Minibinder design against a MATH domain-containing protein from Araneus ventricosus

Target sequence: MNNGRSEYFFSWFIENYSYCWHKNGEKLVSPNFTIYDLEGTIWNLQLYPRGMRNEDEGHISLFLDRSKQDDGPENVSINYELSFLAADGSAICSGETEYEFKRGKGYGYGKFLKMDKILLRRNSDYLPEDILTVSCKIWKGEGKVQNIGQSSARSRIRVEKNSFLLIVEQNNM

Starting binder sequence: MSRKFEVLVTIRGQPLPVSLDKSVTEQEVSQNNNGMLRVRVERDKDDNAVVSVELYGPDGKLLFKKEVTLKRDEAEVTVKLS

The two are predicted to dock like this:
Amino acid sequence: MNNGRSEYFFSWFIENYSYCWHKNGEKLVSPNFTIYDLEGTIWNLQLYPRGMRNEDEGHISLFLDRSKQDDGPENVSINYELSFLAADGSAICSGETEYEFKRGKGYGYGKFLKMDKILLRRNSDYLPEDILTVSCKIWKGEGKVQNIGQSSARSRIRVEKNSFLLIVEQNNM
Amino acid sequence: MSRKFEVLVTIRGQPLPVSLDKSVTEQEVSQNNNGMLRVRVERDKDDNAVVSVELYGPDGKLLFKKEVTLKRDEAEVTVKLS
């Protein structure tokens, strides 16, 4: 069959994002996705709402991770682009790189975006319905672009349900 | 460090691990036209994880559903289809 630039897309929707309680060094992990045309390699996204390392504090960190559970080659070289998307589909921020992933290793950005850009400028365009939209494009090869697959995932963050009861009890004062 | 666990779902002999922590109540993933896998987690009064795994076909019909309870210190459960 014809050769070319093979592209794969993953979209990750994190619902109730403003409720994330993760401290610096704590992460959210997307569901795994498998790229069969890249020798069955298995991937996920890892997002640190308050930065991965101490020096990242104040920022969201974002990494592409290659699962240690895939049976693919020890190393695989790919190009990829990570983005946060606004409501209109435009990139709030993005980063593109080429990297050789060893099984079980991740790579990305410790300071992908300042937290304040999303939270302080909390408008419907950047965090619509309190959903952070994360996009990952992975490609290999040159020439004619061919889409070799896509996946999407949704993760819903837990919220506390106590505030209504507290309001009722305060009214008895 | 937050308590984490993995739910390992096997579809036609292929493992698909799903990582969960206390901050996540639901995850879904869909690849191409192969339907959708949904994992839901509820906590009971003893902080056990009541995990519901659902698999939907490409036509949106429910193909498989299983519920498993993980105690606080359990880290993994395997759910097999067929």

All structures and binding outcomes here come from prediction, and none has been measured.

The first variant combines Asp21Glu and Gln27Leu, and predicted affinity decreases sharply. Binder Asp21 only grazes target His22 and Lys27, while binder Gln27 rests against target Pro31 and Ser155 and hydrogen-bonds to that serine. Leucine cannot make such a bond, but the variant has no reliable modelled placement, and neither substitution can be singled out. The starting design remains the baseline.

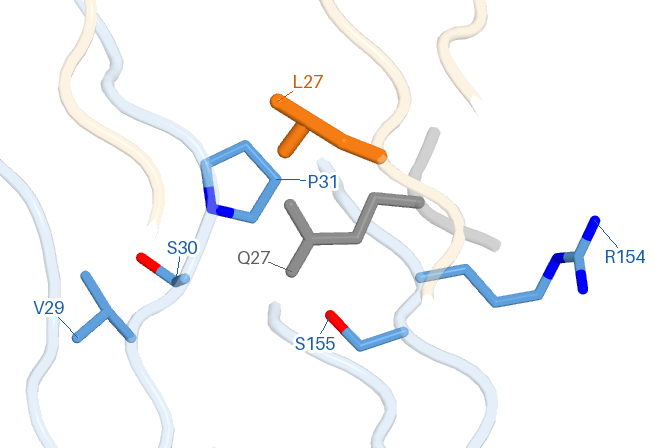
Gln27Leu, overlaid on the earlier pose beside target Pro31 and Ser155, with the old side chain gray, the new one orange and target residues blue. Throughout, dashed lines are the polar contacts of just the one model drawn; the description keeps to bonds found in a majority of the models.

Lys22Asn gives a predicted gain and becomes the baseline. Both residues hydrogen-bond through their backbone to target Arg158, and the binder settles into a different position. Removing a positive charge near an arginine may help, although the contacts themselves show no cause.

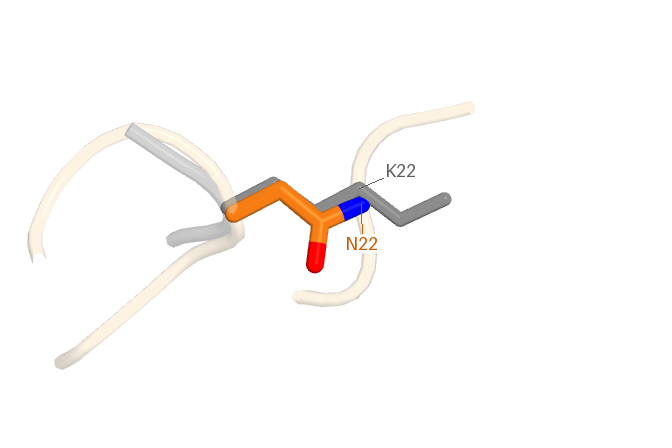
Lys22Asn, with no target residue near enough to be drawn.

With Ser30Thr, the predicted loss is large. Ser30, in the binder's second strand, pairs backbone to backbone with target Ser152, whereas the threonine variant cannot be placed with confidence. Threonine usually suits strands, and the contacts do not explain why an added methyl group costs so much.

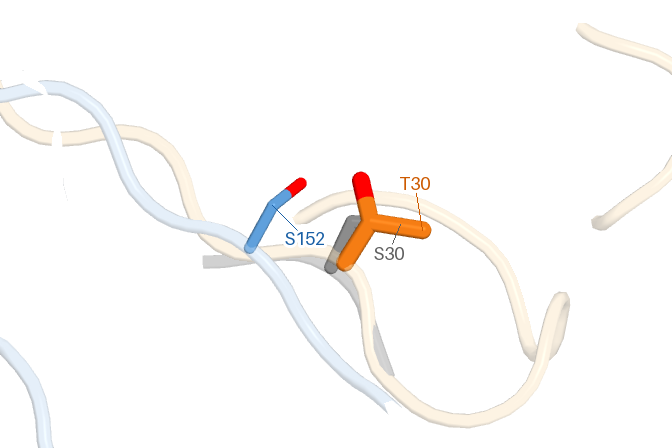
Ser30Thr next to target Ser152.

Glu6Lys increases predicted affinity and is carried forward alongside Asn22. Neither side chain, on the binder's first strand, keeps any consistent contact with the target. The binder moves, losing the hydrogen bonds from its Asn22 to target Arg158 and from its Gln27 to the backbone of target Val29. The benefit of the charge reversal is presumably indirect.

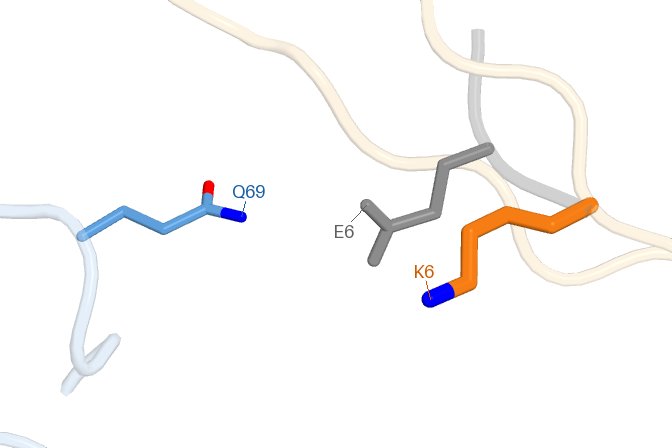
Glu6Lys, shown with target Gln69.

Pairing Val29Leu with Arg43Ile leaves predicted affinity about unchanged. Binder Val29 lies against target Pro31 and Ala153, and leucine keeps only the proline contact. Isoleucine removes a positive charge from the binder's third strand near target Arg158, and binder Asn22 regains its bond to that arginine. These effects may be small or may cancel, and the baseline stays.

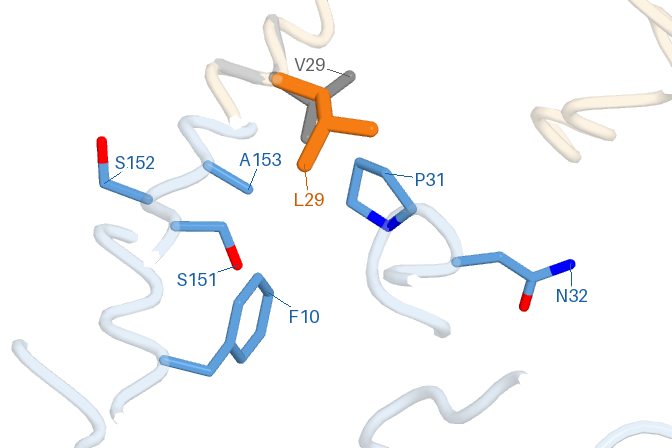
Val29Leu among target Phe10, Pro31, Asn32 and Ala153.

Gln27Ser brings a predicted loss. Serine keeps the hydrogen bond to target Ser155 and adds one to the backbone of target Arg154, but gives up glutamine's packing against target Pro31 and Ser155. Binder Pro17, Asn22 and Val24 gain contacts without making up the difference, which suggests that the lost packing matters in this baseline.

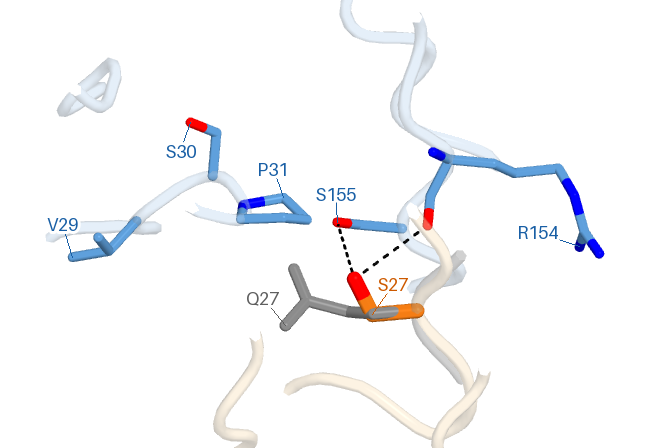
Gln27Ser with target Pro31, Arg154 and Ser155.

For Thr25Trp, predicted affinity decreases steeply. Thr25, on the binder's second strand, pairs with the backbone of target Arg156, bonds to that backbone through its hydroxyl as well, and leans on target Arg158. Tryptophan keeps the pairing and the Arg158 contact but loses the hydroxyl's bond, and the binder is displaced. The bulky ring probably fits poorly where a compact residue sat.

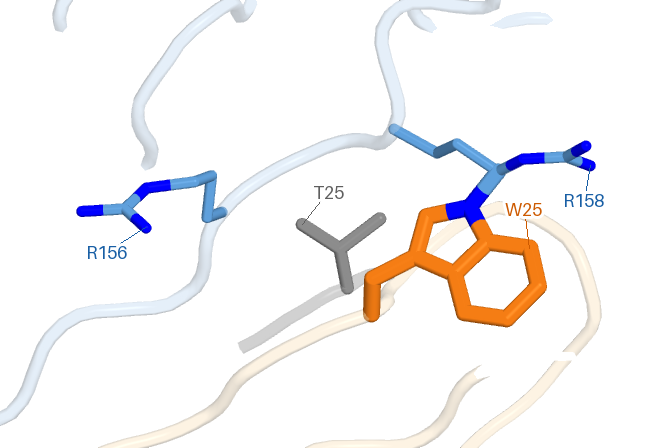
Thr25Trp beside target Arg156 and Arg158.

Glu26Tyr together with Glu28Ser produces a large predicted loss. In the baseline, binder Glu26 forms salt bridges with target Arg154 and Arg156, binder Glu28 forms one with Arg154, and both pair with the target's backbone. The variant has no dependable modelled arrangement. Removing both negative charges opposite these arginines is the likely cause, though the share of each is unknown.

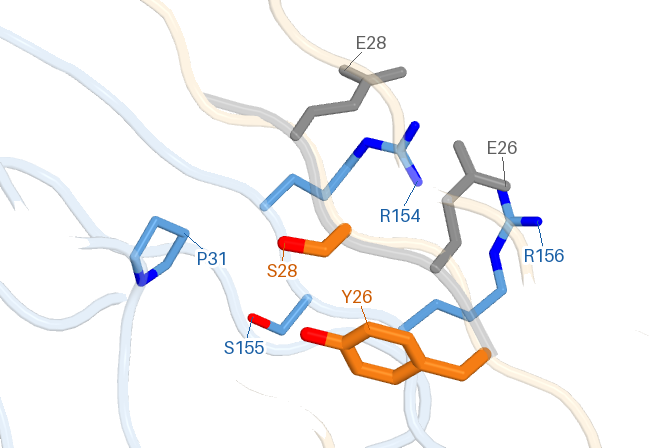
Glu26Tyr and Glu28Ser, overlaid on the earlier pose with target Arg154 and Arg156.

The next variant carries Pro17Ser and Glu28Tyr, and its predicted affinity also decreases greatly. Pro17, in a binder loop, touches target Gln69, whereas serine only brushes target Pro31 and Asn32. Tyr28 preserves the backbone pairing and packing with target Arg154 but cannot form the salt bridge. This again points to the value of an acidic residue here, although a loop loosened by losing proline could also contribute.

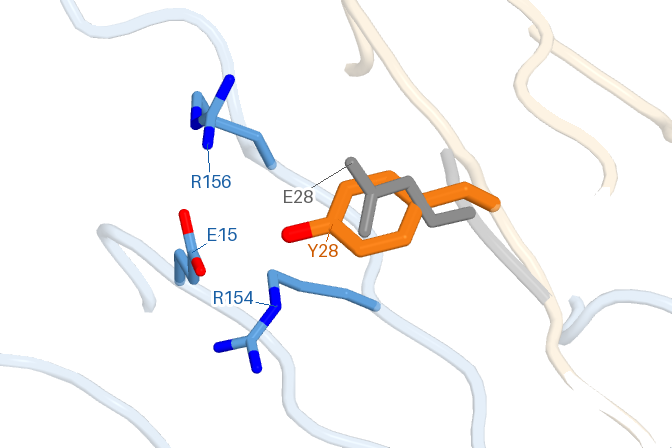
Glu28Tyr with target Glu15, Arg154 and Arg156.

Ser23Trp with Arg43Tyr makes no clear difference to predicted affinity, and neither is kept. In this binder loop, tryptophan retains serine's backbone pairing with target Arg158 and its contact with target Trp21, while trading a hydrogen bond to target His22 for packing. Binder Tyr43 lies against target Arg158, replacing a like-charge encounter. Both sites appear to have room for an aromatic ring, with no net reward.

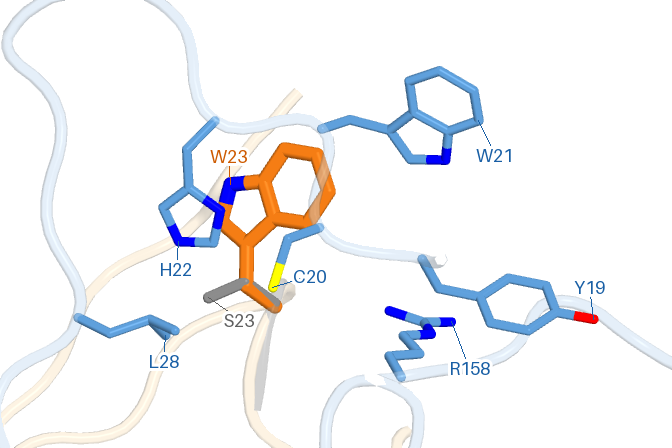
Ser23Trp near target Trp21, His22 and Arg158.

Gln27Asn is about neutral for predicted affinity, so the baseline keeps glutamine. The shorter amide still touches target Pro31 and hydrogen-bonds to target Ser155, losing only the packing against that serine. It seems to preserve most of what glutamine offers.

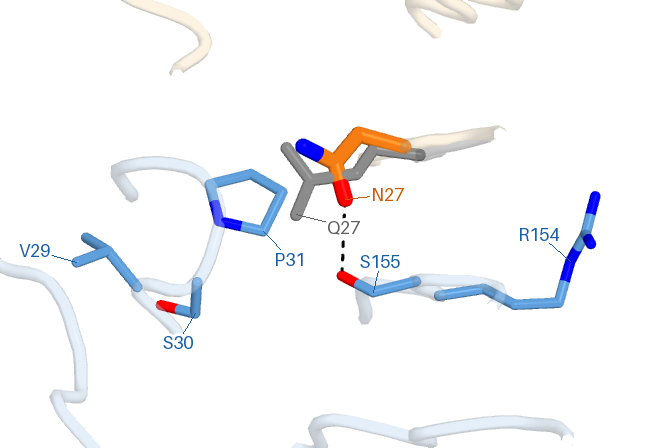
Gln27Asn with target Pro31 and Ser155.

Combining Val24Tyr and Val29Leu yields a large predicted gain, and this variant becomes the baseline. Val24, in the loop before the binder's second strand, makes only glancing contact with the target. Tyrosine fits against target Leu28, Ser155, Arg156 and Ile157 and hydrogen-bonds to the backbone of target Val29. Binder Leu29 again keeps the contact with target Pro31 and drops Ala153.

Elsewhere, binder Pro17 gains backbone pairing with target Asn32 and binder Asn22 bonds to target Arg158 again, while binder Thr25 and Gln31 lose their side-chain hydrogen bonds. Tyrosine is the likelier source of the gain, since its ring covers a partly hydrophobic patch and Val29Leu brought no benefit in its earlier pairing. Neither substitution is tested alone, however.

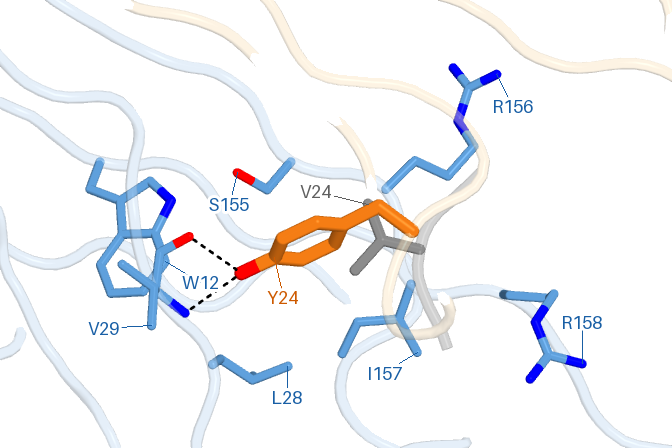
Val24Tyr among target Leu28, Val29, Ser155, Arg156 and Ile157.

Pro17Leu plus Gln27Trp results in a large predicted loss. Binder Leu17 only skims target Asn32, giving up proline's packing and backbone bond there. Binder Trp27 still meets target Pro31 but no longer touches or bonds to Ser155. New contacts from binder Gln31 and Asn32 do not compensate, and either substitution could be responsible.

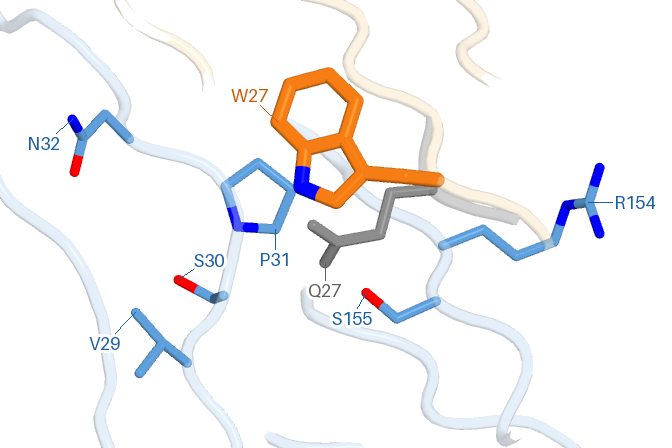
Gln27Trp with target Pro31, Asn32 and Ser155.

When Leu16Ser is paired with Tyr24Val, predicted affinity decreases. Binder position 16 has no lasting target contact with either side chain. Valine at 24 still touches target Arg156 and Ile157, but loses Leu28, Ser155 and the bond to the Val29 backbone. This supports the importance of tyrosine, although an effect of Ser16 on the binder's own fold cannot be excluded.

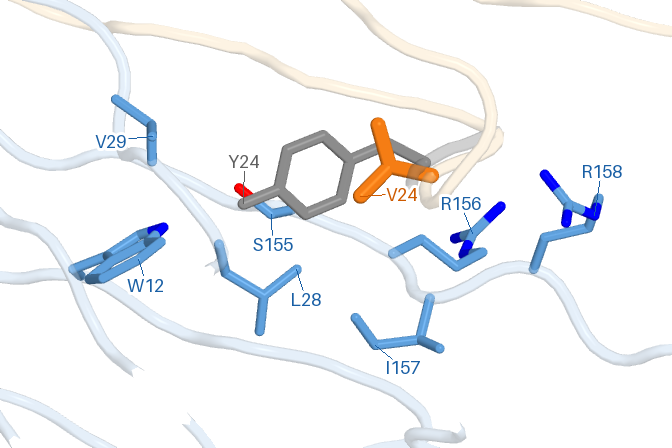
Tyr24Val among target Leu28, Val29, Ser155, Arg156 and Ile157.

Gln27Ser, now made on the baseline containing Tyr24 and Leu29, leaves predicted affinity essentially level and is not kept. Serine loses the contact with target Pro31 but both touches and hydrogen-bonds to target Ser155. The same substitution gave a predicted loss earlier, so its cost depends on the surroundings. Perhaps the added grip of binder Tyr24 makes the proline contact less necessary.

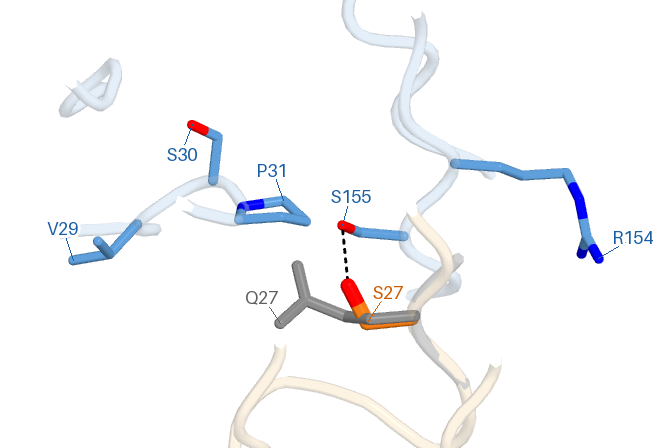
Gln27Ser beside target Pro31 and Ser155.

Asp21Leu causes a large predicted loss. Neither residue has a stable target contact in this binder loop, yet the binder repositions, its Glu26 loses the salt bridges to target Arg154 and Arg156, and its Glu28 no longer lies against Arg154. Aspartate may help shape the loop leading into the binding strand, which would also fit the earlier result for the variant containing Asp21Glu.

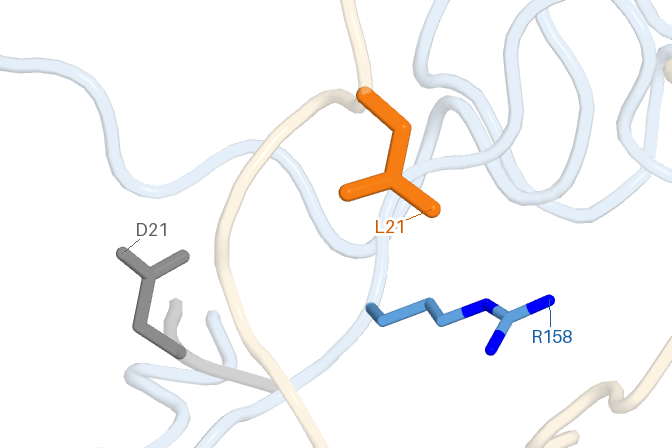
Asp21Leu with target Arg158, with the old binder overlaid on the new pose.

With Thr25Leu, predicted affinity decreases. Leucine keeps the backbone pairing with target Arg156 and the contact with target Arg158, but neighboring binder Tyr24 loses its packing against Arg156. Threonine's side-chain hydrogen bond is already absent in this baseline, so its small, beta-branched shape may be what both leucine and tryptophan fail to replace.

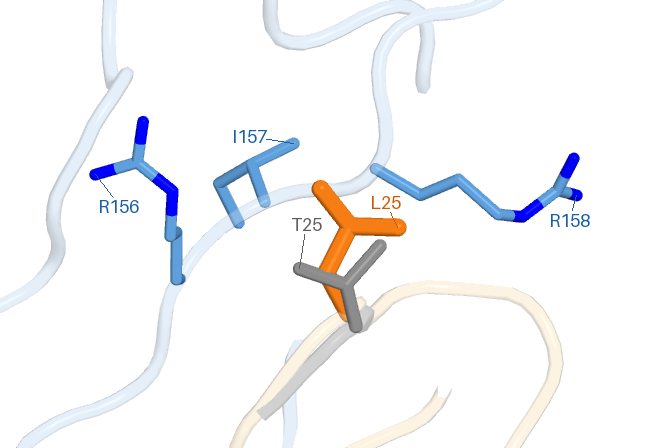
Thr25Leu with target Arg156, Ile157 and Arg158.

The best design overall carries Glu6Lys, Lys22Asn, Val24Tyr and Val29Leu. It shows a large predicted gain over the start, and its interface is modelled with confidence.

Final binder sequence: MSRKFKVLVTIRGQPLPVSLDNSYTEQELSQNNNGMLRVRVERDKDDNAVVSVELYGPDGKLLFKKEVTLKRDEAEVTVKLS

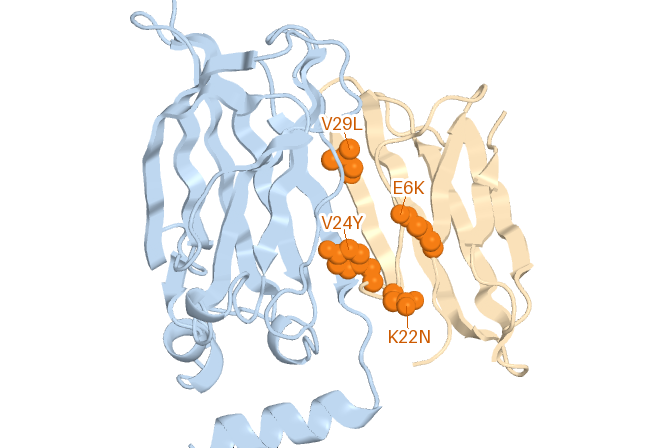
The final complex, with the target pale blue, the binder pale orange and the side chains that differ from the start as orange spheres.

For this target, the predictions favor a binder that extends its sheet, with binder residues 23 to 32 pairing backbone to backbone along target Gln150 to Arg158. Along that stretch, they favor glutamates at binder positions 26 and 28, facing target Arg154 and Arg156. They also favor tyrosine at 24, with its ring against target Leu28 and Ile157 and its hydroxyl reaching the backbone of target Val29. Binder position 27 does best with a polar side chain that can bond to target Ser155: glutamine, asparagine or, in the later baseline, serine. Valine and leucine at binder position 29 both cover target Pro31, and binder positions 23 and 43 appear tolerant.

The predictions also favor keeping binder Thr25, Ser30 and Asp21, and probably Pro17, with Asn22 and Lys6 helping for reasons the contacts leave open. The changes to avoid are larger hydrophobic residues at 25, threonine at 30, leucine at 21 and removal of the acidic pair. Leucine and tryptophan at 27 are suspect too, though each is seen only alongside another substitution.